# Reading an antibody interface on a bacterial thioesterase, mutation by mutation

Start with a methionine. It sits on a helix near the end of the target chain, with a glutamate just before it and another methionine one turn on. Greasy side chains framed by acids, with a run of arginines close by, make up much of this site. The target is an acyl-CoA thioesterase from Alkalibacter (the sequence may be one domain of it), and the binder is an antibody Fv.

Target sequence: MKKDRYHRKVFYYETDKMGIVHHANYIRMMEEARIHLLENLGLPYDRLEEMGLMIPVLHAECKYKIPLRFGDAFQIDMVITEMTGVRMSIVYTIYGEDGITIHATGSTKHAFVDEQLHPIRLRRRFPEVYEMLLMTTLNKKEESK

Starting binder, heavy chain then light chain: VH: QVQLVQSGAEVKKPGSSVKVSCKASGGSINKGAVSWVRQAPGQGLEWMGWIHSRVDKINYAQKFQGRVIITADESSNTAYMELNSLKSEDTAVYYCAKGEFKFDKKQKELHLFFLGIWGQGTMVTVSS VL: DIVLTQTPLSLPVSLGDQASISCRSSQSLEYDDGTSYLHWYLQKPGQSPKLLIYKASNRFSGVPDRFSGSGSGTDFTLKISRVEAEDLGVYFCSQNQLPKAYTFGAGTKLELK

This is the structural model for those sequences.
């Protein structure tokens, strides 16, 4: 397979007076891509929440290179770059319609917590989720004992 | 429910290759890993390898490393197992099998890494 | 490599008997969550294998409650409380060191006396 990138067109409400995507909406686009990846791995987020697993964002950043405009098609490639049993880091590349031109890059960092927002060890509480996320990680490091 | 339908029986000569297909319906071949397991006549089950194409991972059993190629084609929703340099000892029924991504609300479980869905099997006979 | 050893290899029974099949692993199958990743399959004559028990003791969907699995670590048992004709066939234990290689025991043939 080639990677399954998240893709869609820019909506009108995502743009500002200059006709370009507002910088904050890139964070939402990254969230959409993250949810898409989890669904493709068989880990839809609503099901994870029903199991008592939450994955809040601790840090988000985006670097803007070439504006996206209303009606532009874009594609997001994402890679889990680090995964421990308590934290996860993701890097995003936002391409234009051609799948080559980079419009933005970003990253997010996440924690694994229960419904009361207490940290959990994913390997102990949700081993199949842990192993699936670890398997998708570019530079995987297994949690020590 | 995902169902796996395999290609038909084959008769092959020693030294040749066979490629068995495994088509998924009612779900995606790429959700979860697809394993290949064979069973020689009167013998037990022997795992050959798996592919998890969504994450670009393949794992082959040591016995078959270098002779087996496992692939998946998302567009046709089909996985393939090719076994090269066939010998009479390779005469067996070849099964594809997978876990389905399935959340059981009552048991609060994911069915991800065990083989709950099996194809019907493909007999490959290697004879001169 | 993990080796699974099943005993007995053949188990003659009468219908209505209780049956017990053992599987021993060369290494612990226990994961950090305290569960053991040992599964049981039944293969009836002319059919593909079917999953019965996963993670040592959990019945798969549609499996009758006369089947039960127990054990942890290295020693596992499958029990059938009252054997029925549809239960005849070959039983395999299997392990899958998440998400690594699978291995199978050699099988136990449950057959009529």
């Amino acid at each position: 397979m080639k990677k399954d990138r998240y893709h869609r067109k820019v909506f009108y409400y995502e743009t500002d007076k200059m006709g370009i995507v507002h910088h904050a909406n890139y964070i939402r686009m990254m969230e959409e891509a993250r949810i898409h990846l989890l669904e493709n791995l068989g880990l839809p987020y609503d099901r994870l929440e029903e199991m008592g697993l939450m994955i809040p964002v601790l840090h988000a950043e985006c670097k803007y290179k070439i504006p996206l405009r209303f009606g532009d098609a874009f594609q997001i490639d994402m890679v889990i770059t680090e995964m421990t049993g308590v934290r996860m880091s993701i890097v995003y590349t936002i391409y234009g319609e051609d799948g080559i031109t980079i419009h933005a890059t970003g990253s997010t960092k996440h924690a694994f917590v229960d419904e009361q927002l207490h940290p959990i060890r994913l390997r102990r509480r949700f081993p199949e989720v842990y192993e699936m996320l670890l398997m998708t990680t570019l530079n995987k490091k297994e949690e020590s004992k | 429910q995902v169902q796996l339908v395999q290609s038909g029986a084959e008769v092959k000569k020693p030294g040749s290759s066979v490629k068995v297909s495994c088509k998924a319906s009612g779900g995606s071949i790429n959700k979860g890993a697809v394993s290949w397991v064979r069973q020689a006549p009167g013998q037990g089950l022997e795992w050959m390898g798996w592919i998890h194409s969504r994450v670009d991972k393949i794992n082959y059993a040591q016995k078959f490393q270098g002779r087996v190629i496992i692939t998946a084609d998302e567009s046709s929703n089909t996985a393939y197992m090719e076994l090269n340099s066939l010998k009479s000892e390779d005469t067996a029924v070849y099964y594809c099998a997978k876990g389905e991504f399935k959340f059981d609300k009552k048991q609060k479980e994911l069915h991800l890494f065990f083989l709950g869905i099996w194809g019907q099997g493909t007999m490959v006979t290697v004879s001169s | 490599d993990i080796v699974l050893t099943q005993t007995p290899l053949s188990l003659p029974v009468s219908l209505g008997d209780q049956a017990s099949i053992s599987c021993r692993s060369s290494q612990s199958l226990e994961y950090d969550d305290g569960t053991s990743y040992l599964h049981w399959y039944l293969q009836k004559p002319g059919q593909s294998p079917k999953l019965l028990i996963y993670k040592a003791s959990n019945r798969f969907s549609g499996v009758p409650d006369r089947f039960s699995g127990s054990g942890s670590g290295t020693d596992f048992t499958l029990k059938i409380s009252r054997v029925e004709a549809e239960d005849l066939g070959v039983y395999f234990c299997s392990q899958n060191q998440l998400p690594k290689a699978y291995t199978f025991g050699a099988g136990t043939k449950l057959e009529l006396k």

Numbering runs sequentially along each chain, not by an antibody scheme. Binder residues carry a heavy-chain or light-chain label; the others belong to the target. Structures and outcomes alike are computed here, and nothing has been measured.

That methionine is Met132, between Glu131 and Met135. In the starting model, the heavy chain covers it with CDR-H2 and CDR-H3, while the light chain lies along Arg123, Pro127 and Glu131. Each mutant below is compared with the working design, the best so far.

## 1. Heavy-chain Ser53 and Phe113

This mutant has valine in place of heavy-chain Ser53 (CDR-H2) and glycine in place of heavy-chain Phe113 (CDR-H3). It ranks worse, so the starting binder remains the working design. Val53 gains packing on Met1, which Ser53 hardly reached. Phe113 lies against Glu128, Glu131 and Met132, and Gly113 holds none of them. The lost aromatic surface probably outweighs the small gain.

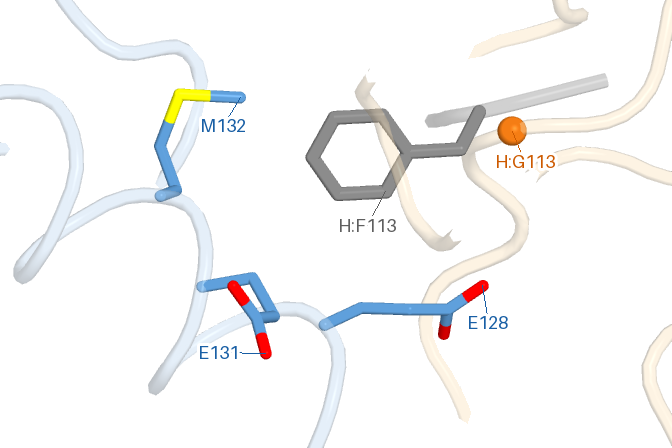
Close-up of glycine in place of heavy-chain Phe113, with target residues Glu128, Glu131 and Met132; the old side chain is gray, the new one orange and the target blue. In every panel, a dashed line is a polar contact in that particular model; the text follows the consensus of the predictions, so the two can differ.

## 2. Heavy-chain Lys57 and Leu112

Next come arginine in place of heavy-chain Lys57 (CDR-H2) and phenylalanine in place of heavy-chain Leu112 (CDR-H3). The pair is computed to be favorable and becomes the working design. Arg57 still packs on Met135, and its side chain adds a hydrogen bond to that residue's backbone. Phe112 keeps Glu128 but loses Met132. Elsewhere, heavy-chain Lys108 gains a salt bridge with Glu115. Arginine's greater hydrogen-bonding capacity may help, though the two mutations aren't separated.

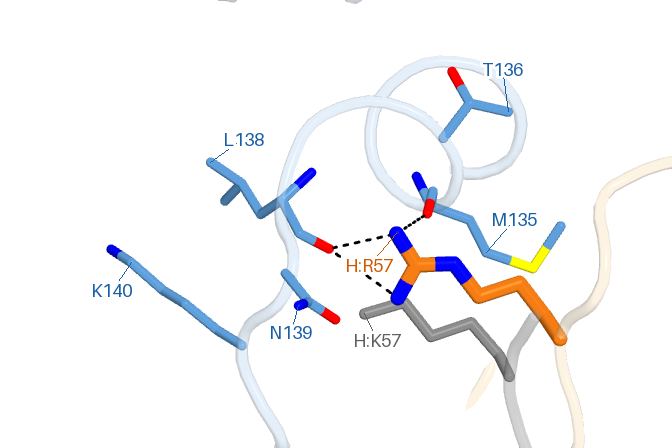
Close-up of arginine in place of heavy-chain Lys57, with target residues Met135, Thr136, Leu138, Asn139 and Lys140.

## 3. Heavy-chain Glu109, light-chain Asp32 and Pro99

Here glutamine stands in place of heavy-chain Glu109 (CDR-H3), glutamate in place of light-chain Asp32 (CDR-L1) and phenylalanine in place of light-chain Pro99 (CDR-L3). The mutant ranks better and is carried forward. Pro99 touches only Glu131, whereas Phe99 also covers Glu128, Met132 and Met135. Glu32 keeps the salt bridge with Arg123, and Gln109 picks up Phe126. The binder also shifts, costing heavy-chain Lys108 its salt bridge. Phe99's larger surface is a likely contributor, but the three mutations came together.

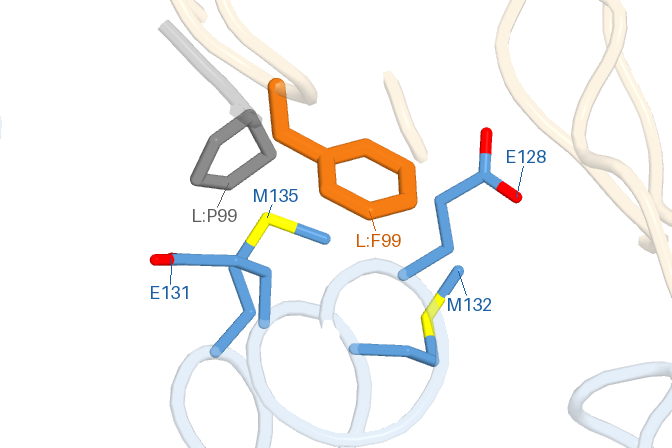
Close-up of phenylalanine in place of light-chain Pro99, with target residues Glu128, Glu131, Met132 and Met135.

## 4. Heavy-chain Arg57 and Phe101

Two tyrosines go in, one in place of heavy-chain Arg57 (CDR-H2) and one in place of heavy-chain Phe101 (CDR-H3). This is computed to be unfavorable, and the working design stays. The Arg57 side chain hydrogen-bonds to the backbones of Met135 and Lys140; Tyr57 packs on Met135 and Asn139 without those bonds. Phe101 nestles among Gly42, Leu43, Glu128 and Met132, but Tyr101 contacts Arg47 instead. Tyrosine's polar hydroxyl may suit the greasy spot less well.

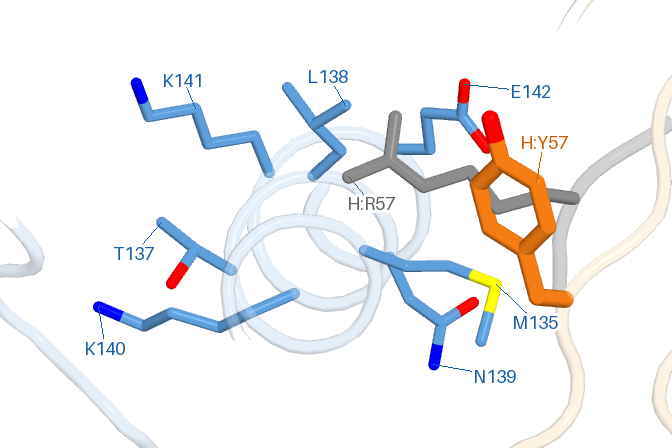
Close-up of tyrosine in place of heavy-chain Arg57, with target residues Met135, Thr137, Leu138, Asn139, Lys140, Lys141 and Glu142.

## 5. Heavy-chain Ile58 and Phe101

Valine replaces heavy-chain Ile58 (CDR-H2), and alanine takes the place of heavy-chain Phe101. The mutant ranks worse and is set aside. Position 58 has no steady target contact before or after. At 101, alanine keeps Gly42 but gives up Leu43, Glu128 and Met132. Alanine is probably too small to fill the space phenylalanine occupied.

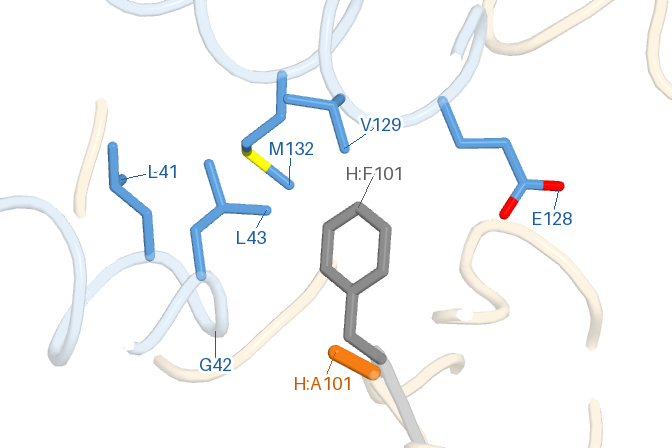
Close-up of alanine in place of heavy-chain Phe101, with target residues Leu41, Gly42, Leu43, Glu128, Val129 and Met132.

## 6. Heavy-chain Arg54 and Leu110

The mutations are leucine in place of heavy-chain Arg54 (CDR-H2) and isoleucine in place of heavy-chain Leu110 (CDR-H3). Together they rank better and give the new working design. Leu54 gives up arginine's salt bridge with Asp4 but packs on Asp4, Asn40 and Leu41. Ile110 keeps Met51 and trades Leu43 for Phe126 and Val129. Added greasy contact likely repays the lost charge pair, though neither mutation can be credited alone.

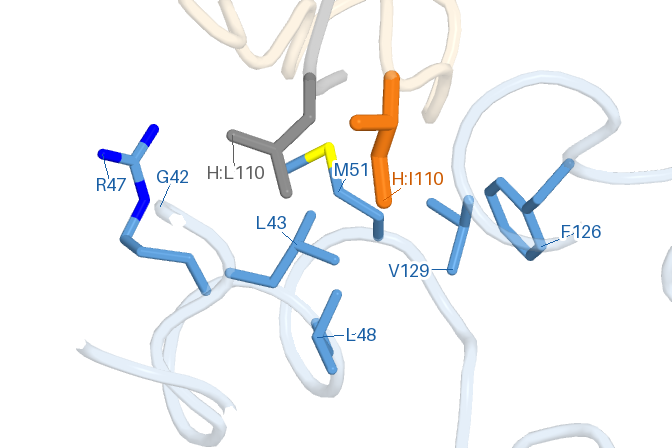
Close-up of isoleucine in place of heavy-chain Leu110, with target residues Gly42, Leu43, Arg47, Leu48, Met51, Phe126 and Val129.

## 7. Light-chain Tyr31, Glu32 and Asp33

Three CDR-L1 neighbors change: lysine in place of light-chain Tyr31, lysine in place of light-chain Glu32 and glutamate in place of light-chain Asp33. The outcome is worse, and the working design holds. Tyr31 had packed on Pro127 and hydrogen-bonded to Glu131, and Glu32 had paired with Arg123; neither lysine makes a steady contact. Glu33 keeps Pro127 but loses Arg124. Placing positive charge near the target's arginines is a plausible cause.

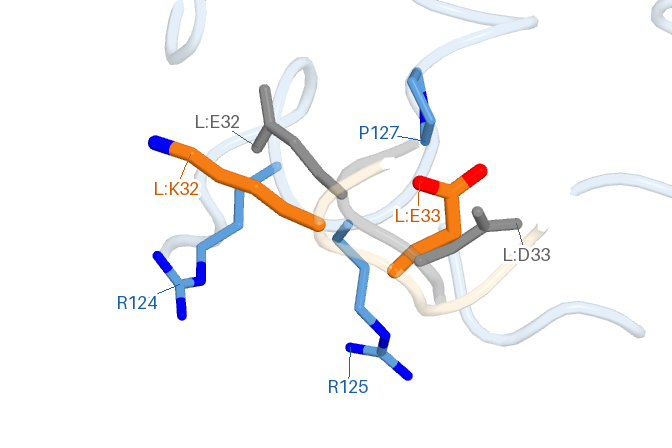
Close-up of glutamate in place of light-chain Asp33 and lysine in place of light-chain Glu32, the old binder laid onto the new pose, with target residues Arg124, Arg125 and Pro127.

## 8. Heavy-chain Phe103 and light-chain Phe99

Tryptophan goes in place of heavy-chain Phe103 (CDR-H3), and aspartate in place of light-chain Phe99. This mutant ranks far worse and is not kept. Trp103 holds Arg47 and Met51 but swaps Leu43 for Glu50. Asp99 retains Met135, loses Met132 and sits close to Glu131. Repulsion between those two acids probably contributes.

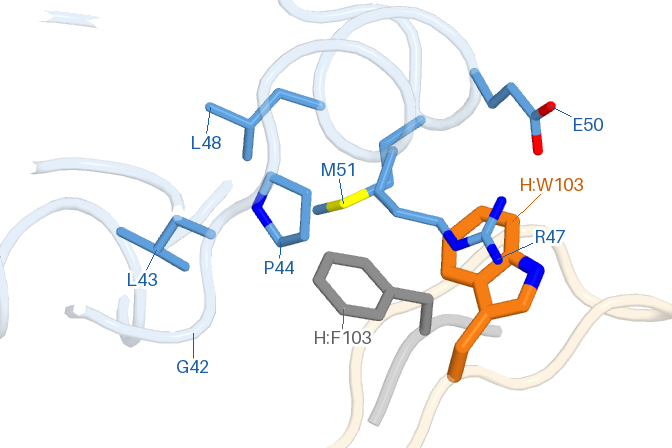
Close-up of tryptophan in place of heavy-chain Phe103, with target residues Gly42, Leu43, Pro44, Arg47, Leu48, Glu50 and Met51.

## 9. Heavy-chain Arg57 and Lys108

With isoleucine in place of heavy-chain Arg57 and alanine in place of heavy-chain Lys108 (CDR-H3), the ranking is about the same, and the working design is retained. In the current pose Arg57 only packs on Met135; Ile57 does so too and adds Thr136. Ala108 loses Met51 and the salt bridge with Glu115 but keeps its backbone hydrogen bond to Arg125. Ile57's greasy contact may offset the lost charge pair.

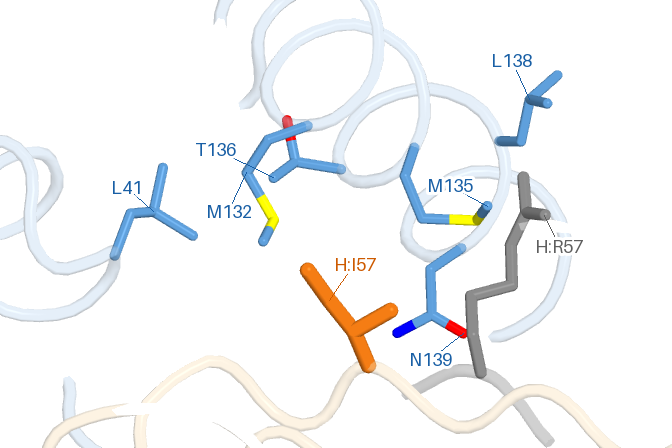
Close-up of isoleucine in place of heavy-chain Arg57, with target residues Leu41, Met132, Met135, Thr136, Leu138 and Asn139.

## 10. Heavy-chain Asp104 and Lys108, light-chain Glu32

Methionine in place of heavy-chain Asp104 (CDR-H3), leucine in place of heavy-chain Lys108 and aspartate in place of light-chain Glu32 make up this mutant. It is computed to be strongly unfavorable, so nothing changes in the working design. Met104 makes no steady contact, and Asp104 made little. Leu108 loses the salt bridge with Glu115 and the backbone bond to Arg125, while Asp32 still pairs with Arg123. The contacts don't account for so large a drop, since Ala108 also lost the salt bridge without one.

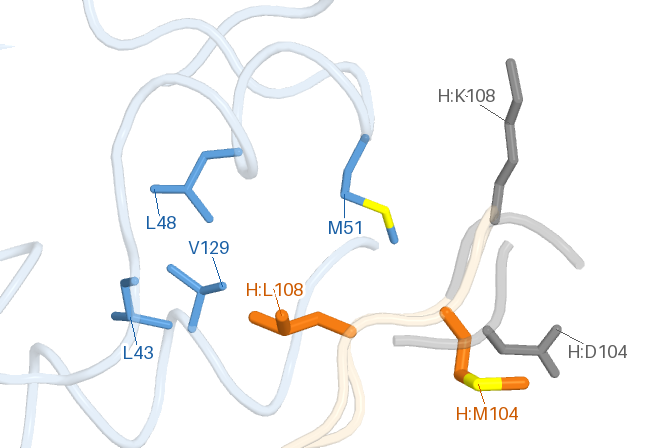
Close-up of leucine in place of heavy-chain Lys108 and methionine in place of heavy-chain Asp104, the old binder laid onto the new pose, with target residues Leu43, Leu48, Met51 and Val129.

## 11. Heavy-chain Asn30 and Phe103, light-chain Tyr37

This one combines glycine in place of heavy-chain Asn30 (CDR-H1), methionine in place of heavy-chain Phe103 and leucine in place of light-chain Tyr37 (CDR-L1). It ranks level with the working design, which stays. Gly30 loses the hydrogen bond to Asp4, and Leu37 loses Glu128. Met103 keeps Arg47 and Met51 but not Leu43. Methionine is perhaps large and greasy enough to stand in for phenylalanine.

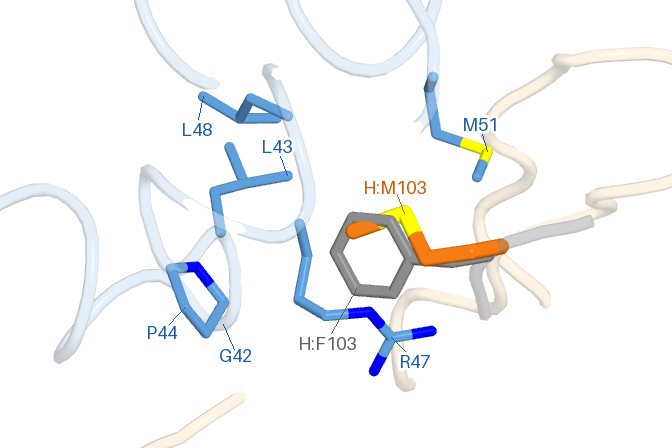
Close-up of methionine in place of heavy-chain Phe103, with target residues Gly42, Leu43, Pro44, Arg47, Leu48 and Met51.

## 12. Heavy-chain Asp104 and Phe112

Tyrosine in place of heavy-chain Asp104 joins proline in place of heavy-chain Phe112. The mutant ranks worse, leaving the working design in place. Tyr104 reaches Met51 no better than Asp104 did. Phe112 packs on Glu128 and Met132 and makes a backbone hydrogen bond to Glu128; Pro112 keeps only the packing on Glu128. Proline's smaller, non-aromatic side chain probably covers too little.

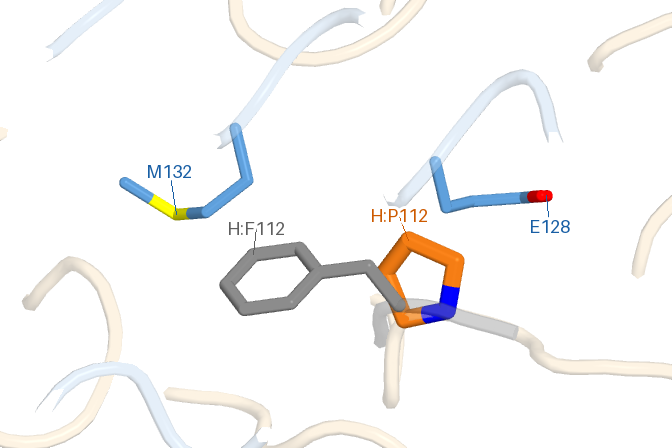
Close-up of proline in place of heavy-chain Phe112, with target residues Glu128 and Met132.

## 13. Heavy-chain Phe103 and light-chain Phe99 again

Tryptophan again takes the place of heavy-chain Phe103, now with asparagine in place of light-chain Phe99. The result is unfavorable by computation, and the mutant is dropped. Asn99 hydrogen-bonds to Glu131 and keeps Met135 but loses Met132. The pose shifts too, and heavy-chain Phe101 loses Leu43 and Glu128. Polar bonds to Glu131 seemingly don't replace the aromatic surface.

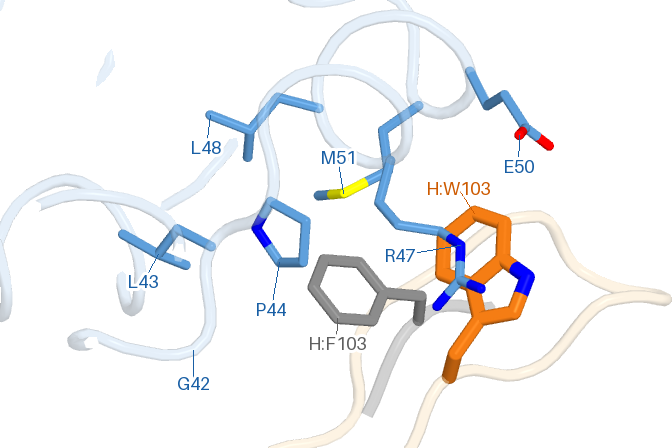
Close-up of tryptophan in place of heavy-chain Phe103, with target residues Gly42, Leu43, Pro44, Arg47, Leu48, Glu50 and Met51.

## 14. Heavy-chain Phe101 and Phe103

Both CDR-H3 phenylalanines give way to tryptophan, in place of heavy-chain Phe101 and heavy-chain Phe103. The double mutant ranks worse, and the working design continues. Trp101 keeps every contact of Phe101 and adds a side-chain hydrogen bond to the backbone of Leu41. Trp103 again exchanges Leu43 for Glu50. The contacts at 101 don't explain the loss; tryptophan's extra bulk may be poorly accommodated.

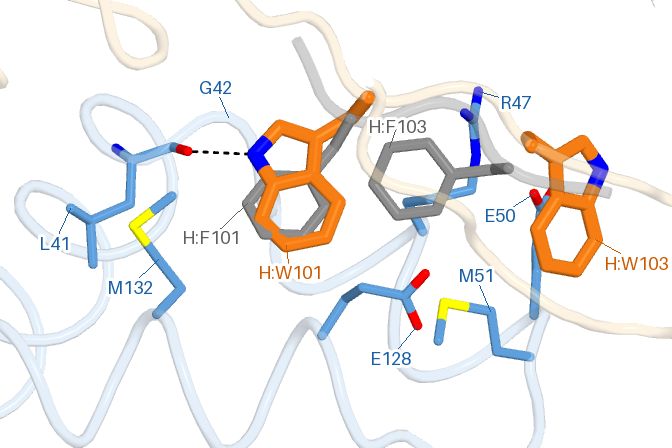
Close-up of tryptophan in place of heavy-chain Phe101 and heavy-chain Phe103, with target residues Leu41, Gly42, Arg47, Glu50, Met51, Glu128 and Met132.

## 15. Heavy-chain Asn30, light-chain Tyr31 and Glu32

Threonine in place of heavy-chain Asn30, arginine in place of light-chain Tyr31 and histidine in place of light-chain Glu32 are tested together. The ranking barely moves, and the working design is kept. Thr30 and Arg31 make no steady contact, so the hydrogen bonds to Asp4 and Glu131 go. His32 still packs on Arg123 but without the salt bridge. The contacts would suggest a penalty, and they don't explain its absence.

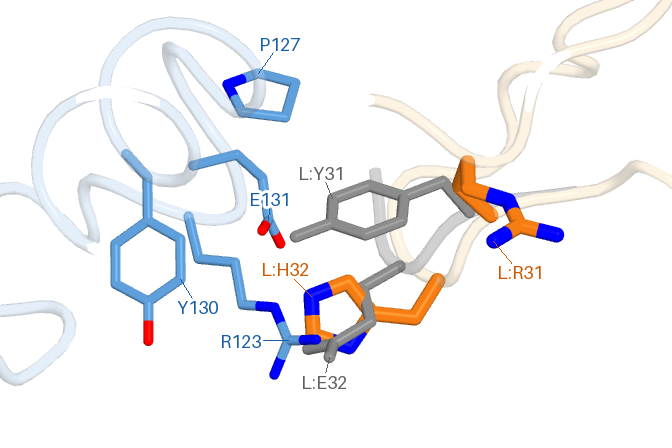
Close-up of histidine in place of light-chain Glu32 and arginine in place of light-chain Tyr31, with target residues Arg123, Pro127, Tyr130 and Glu131.

## 16. Heavy-chain Lys31 and Phe101

The mutations are glutamate in place of heavy-chain Lys31 (CDR-H1) and leucine in place of heavy-chain Phe101. No real change in rank follows, and the working design stands. Glu31 loses Lys31's hydrogen bond and packing at Asn40. Leu101 keeps Gly42, Leu43 and Met132, giving up only Glu128. Leucine is probably big and greasy enough for this spot.

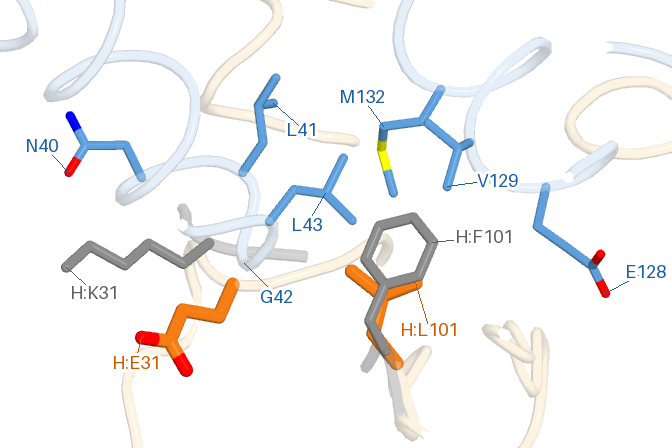
Close-up of leucine in place of heavy-chain Phe101 and glutamate in place of heavy-chain Lys31, with target residues Asn40, Leu41, Gly42, Leu43, Glu128, Val129 and Met132.

## 17. Heavy-chain Lys31 and Leu54

Proline is placed at two sites, in place of heavy-chain Lys31 and in place of heavy-chain Leu54. The mutant ranks about equal to the working design and doesn't replace it. Pro31 loses the hydrogen bond to Asn40 but packs on Asn40, Leu41 and Gly42. Pro54 keeps Asn40 and loses Asp4 and Leu41. The new contacts at 31 may compensate for those lost at 54.

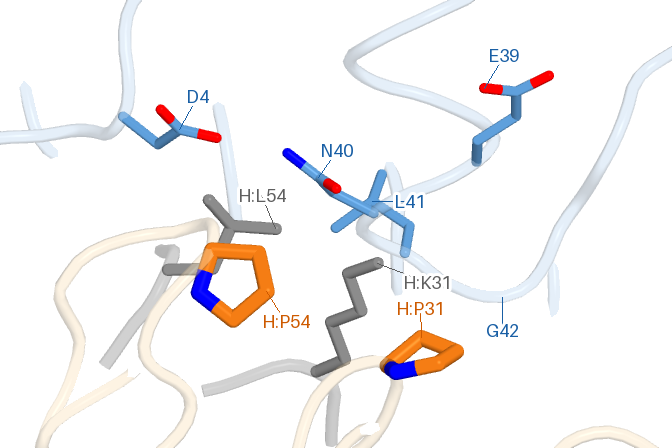
Close-up of proline in place of heavy-chain Leu54 and heavy-chain Lys31, with target residues Asp4, Glu39, Asn40, Leu41 and Gly42.

## The best design

The mutant from trial 6 is the overall best, and it ranks far better than the starting binder. It carries heavy-chain Leu54, Arg57, Gln109, Ile110 and Phe112, plus light-chain Glu32 and Phe99.

Final binder, heavy chain then light chain: VH: QVQLVQSGAEVKKPGSSVKVSCKASGGSINKGAVSWVRQAPGQGLEWMGWIHSLVDRINYAQKFQGRVIITADESSNTAYMELNSLKSEDTAVYYCAKGEFKFDKKQKQIHFFFLGIWGQGTMVTVSS VL: DIVLTQTPLSLPVSLGDQASISCRSSQSLEYEDGTSYLHWYLQKPGQSPKLLIYKASNRFSGVPDRFSGSGSGTDFTLKISRVEAEDLGVYFCSQNQLFKAYTFGAGTKLELK

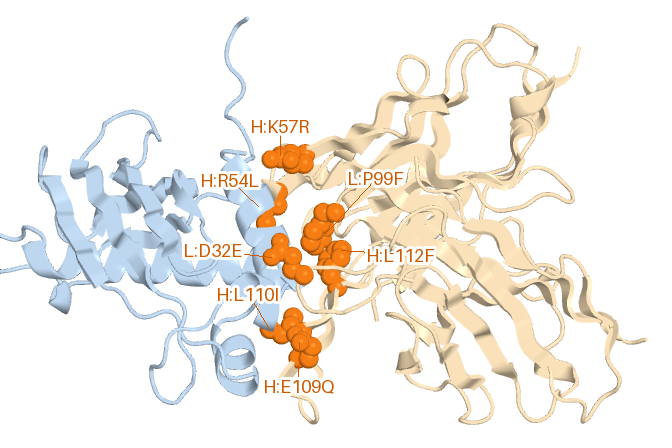
The whole final complex, target pale blue and binder pale orange, with the side chains that differ from the start as orange spheres.

## What this target wants from a binder

The predictions favor a greasy core around Met132. Heavy-chain 101 wants a sizeable hydrophobic side chain: phenylalanine or leucine holds up, while alanine, tyrosine and tryptophan all appear in worse mutants. Phenylalanine is also favored at heavy-chain 112 and light-chain 99. At 99, avoid aspartate beside Glu131; asparagine fared poorly too, though both were tested alongside Trp103.

Heavy-chain 103 accepts phenylalanine or methionine, while tryptophan appears only in worse mutants, always with a partner mutation. Leucine at heavy-chain 54 and isoleucine at 110 arrived together, so their shares are unknown. Heavy-chain 57 seems to tolerate arginine or isoleucine better than tyrosine.

At the rim, an acid at light-chain 32 complements Arg123, but histidine is tolerated in company, so the salt bridge looks helpful rather than essential. Avoid turning both light-chain 31 and 32 into lysine. Heavy-chain 30 and 31 look permissive. Heavy-chain 108 can apparently lose its salt bridge as alanine, while leucine there remains suspect, because its mutant also changed two other positions.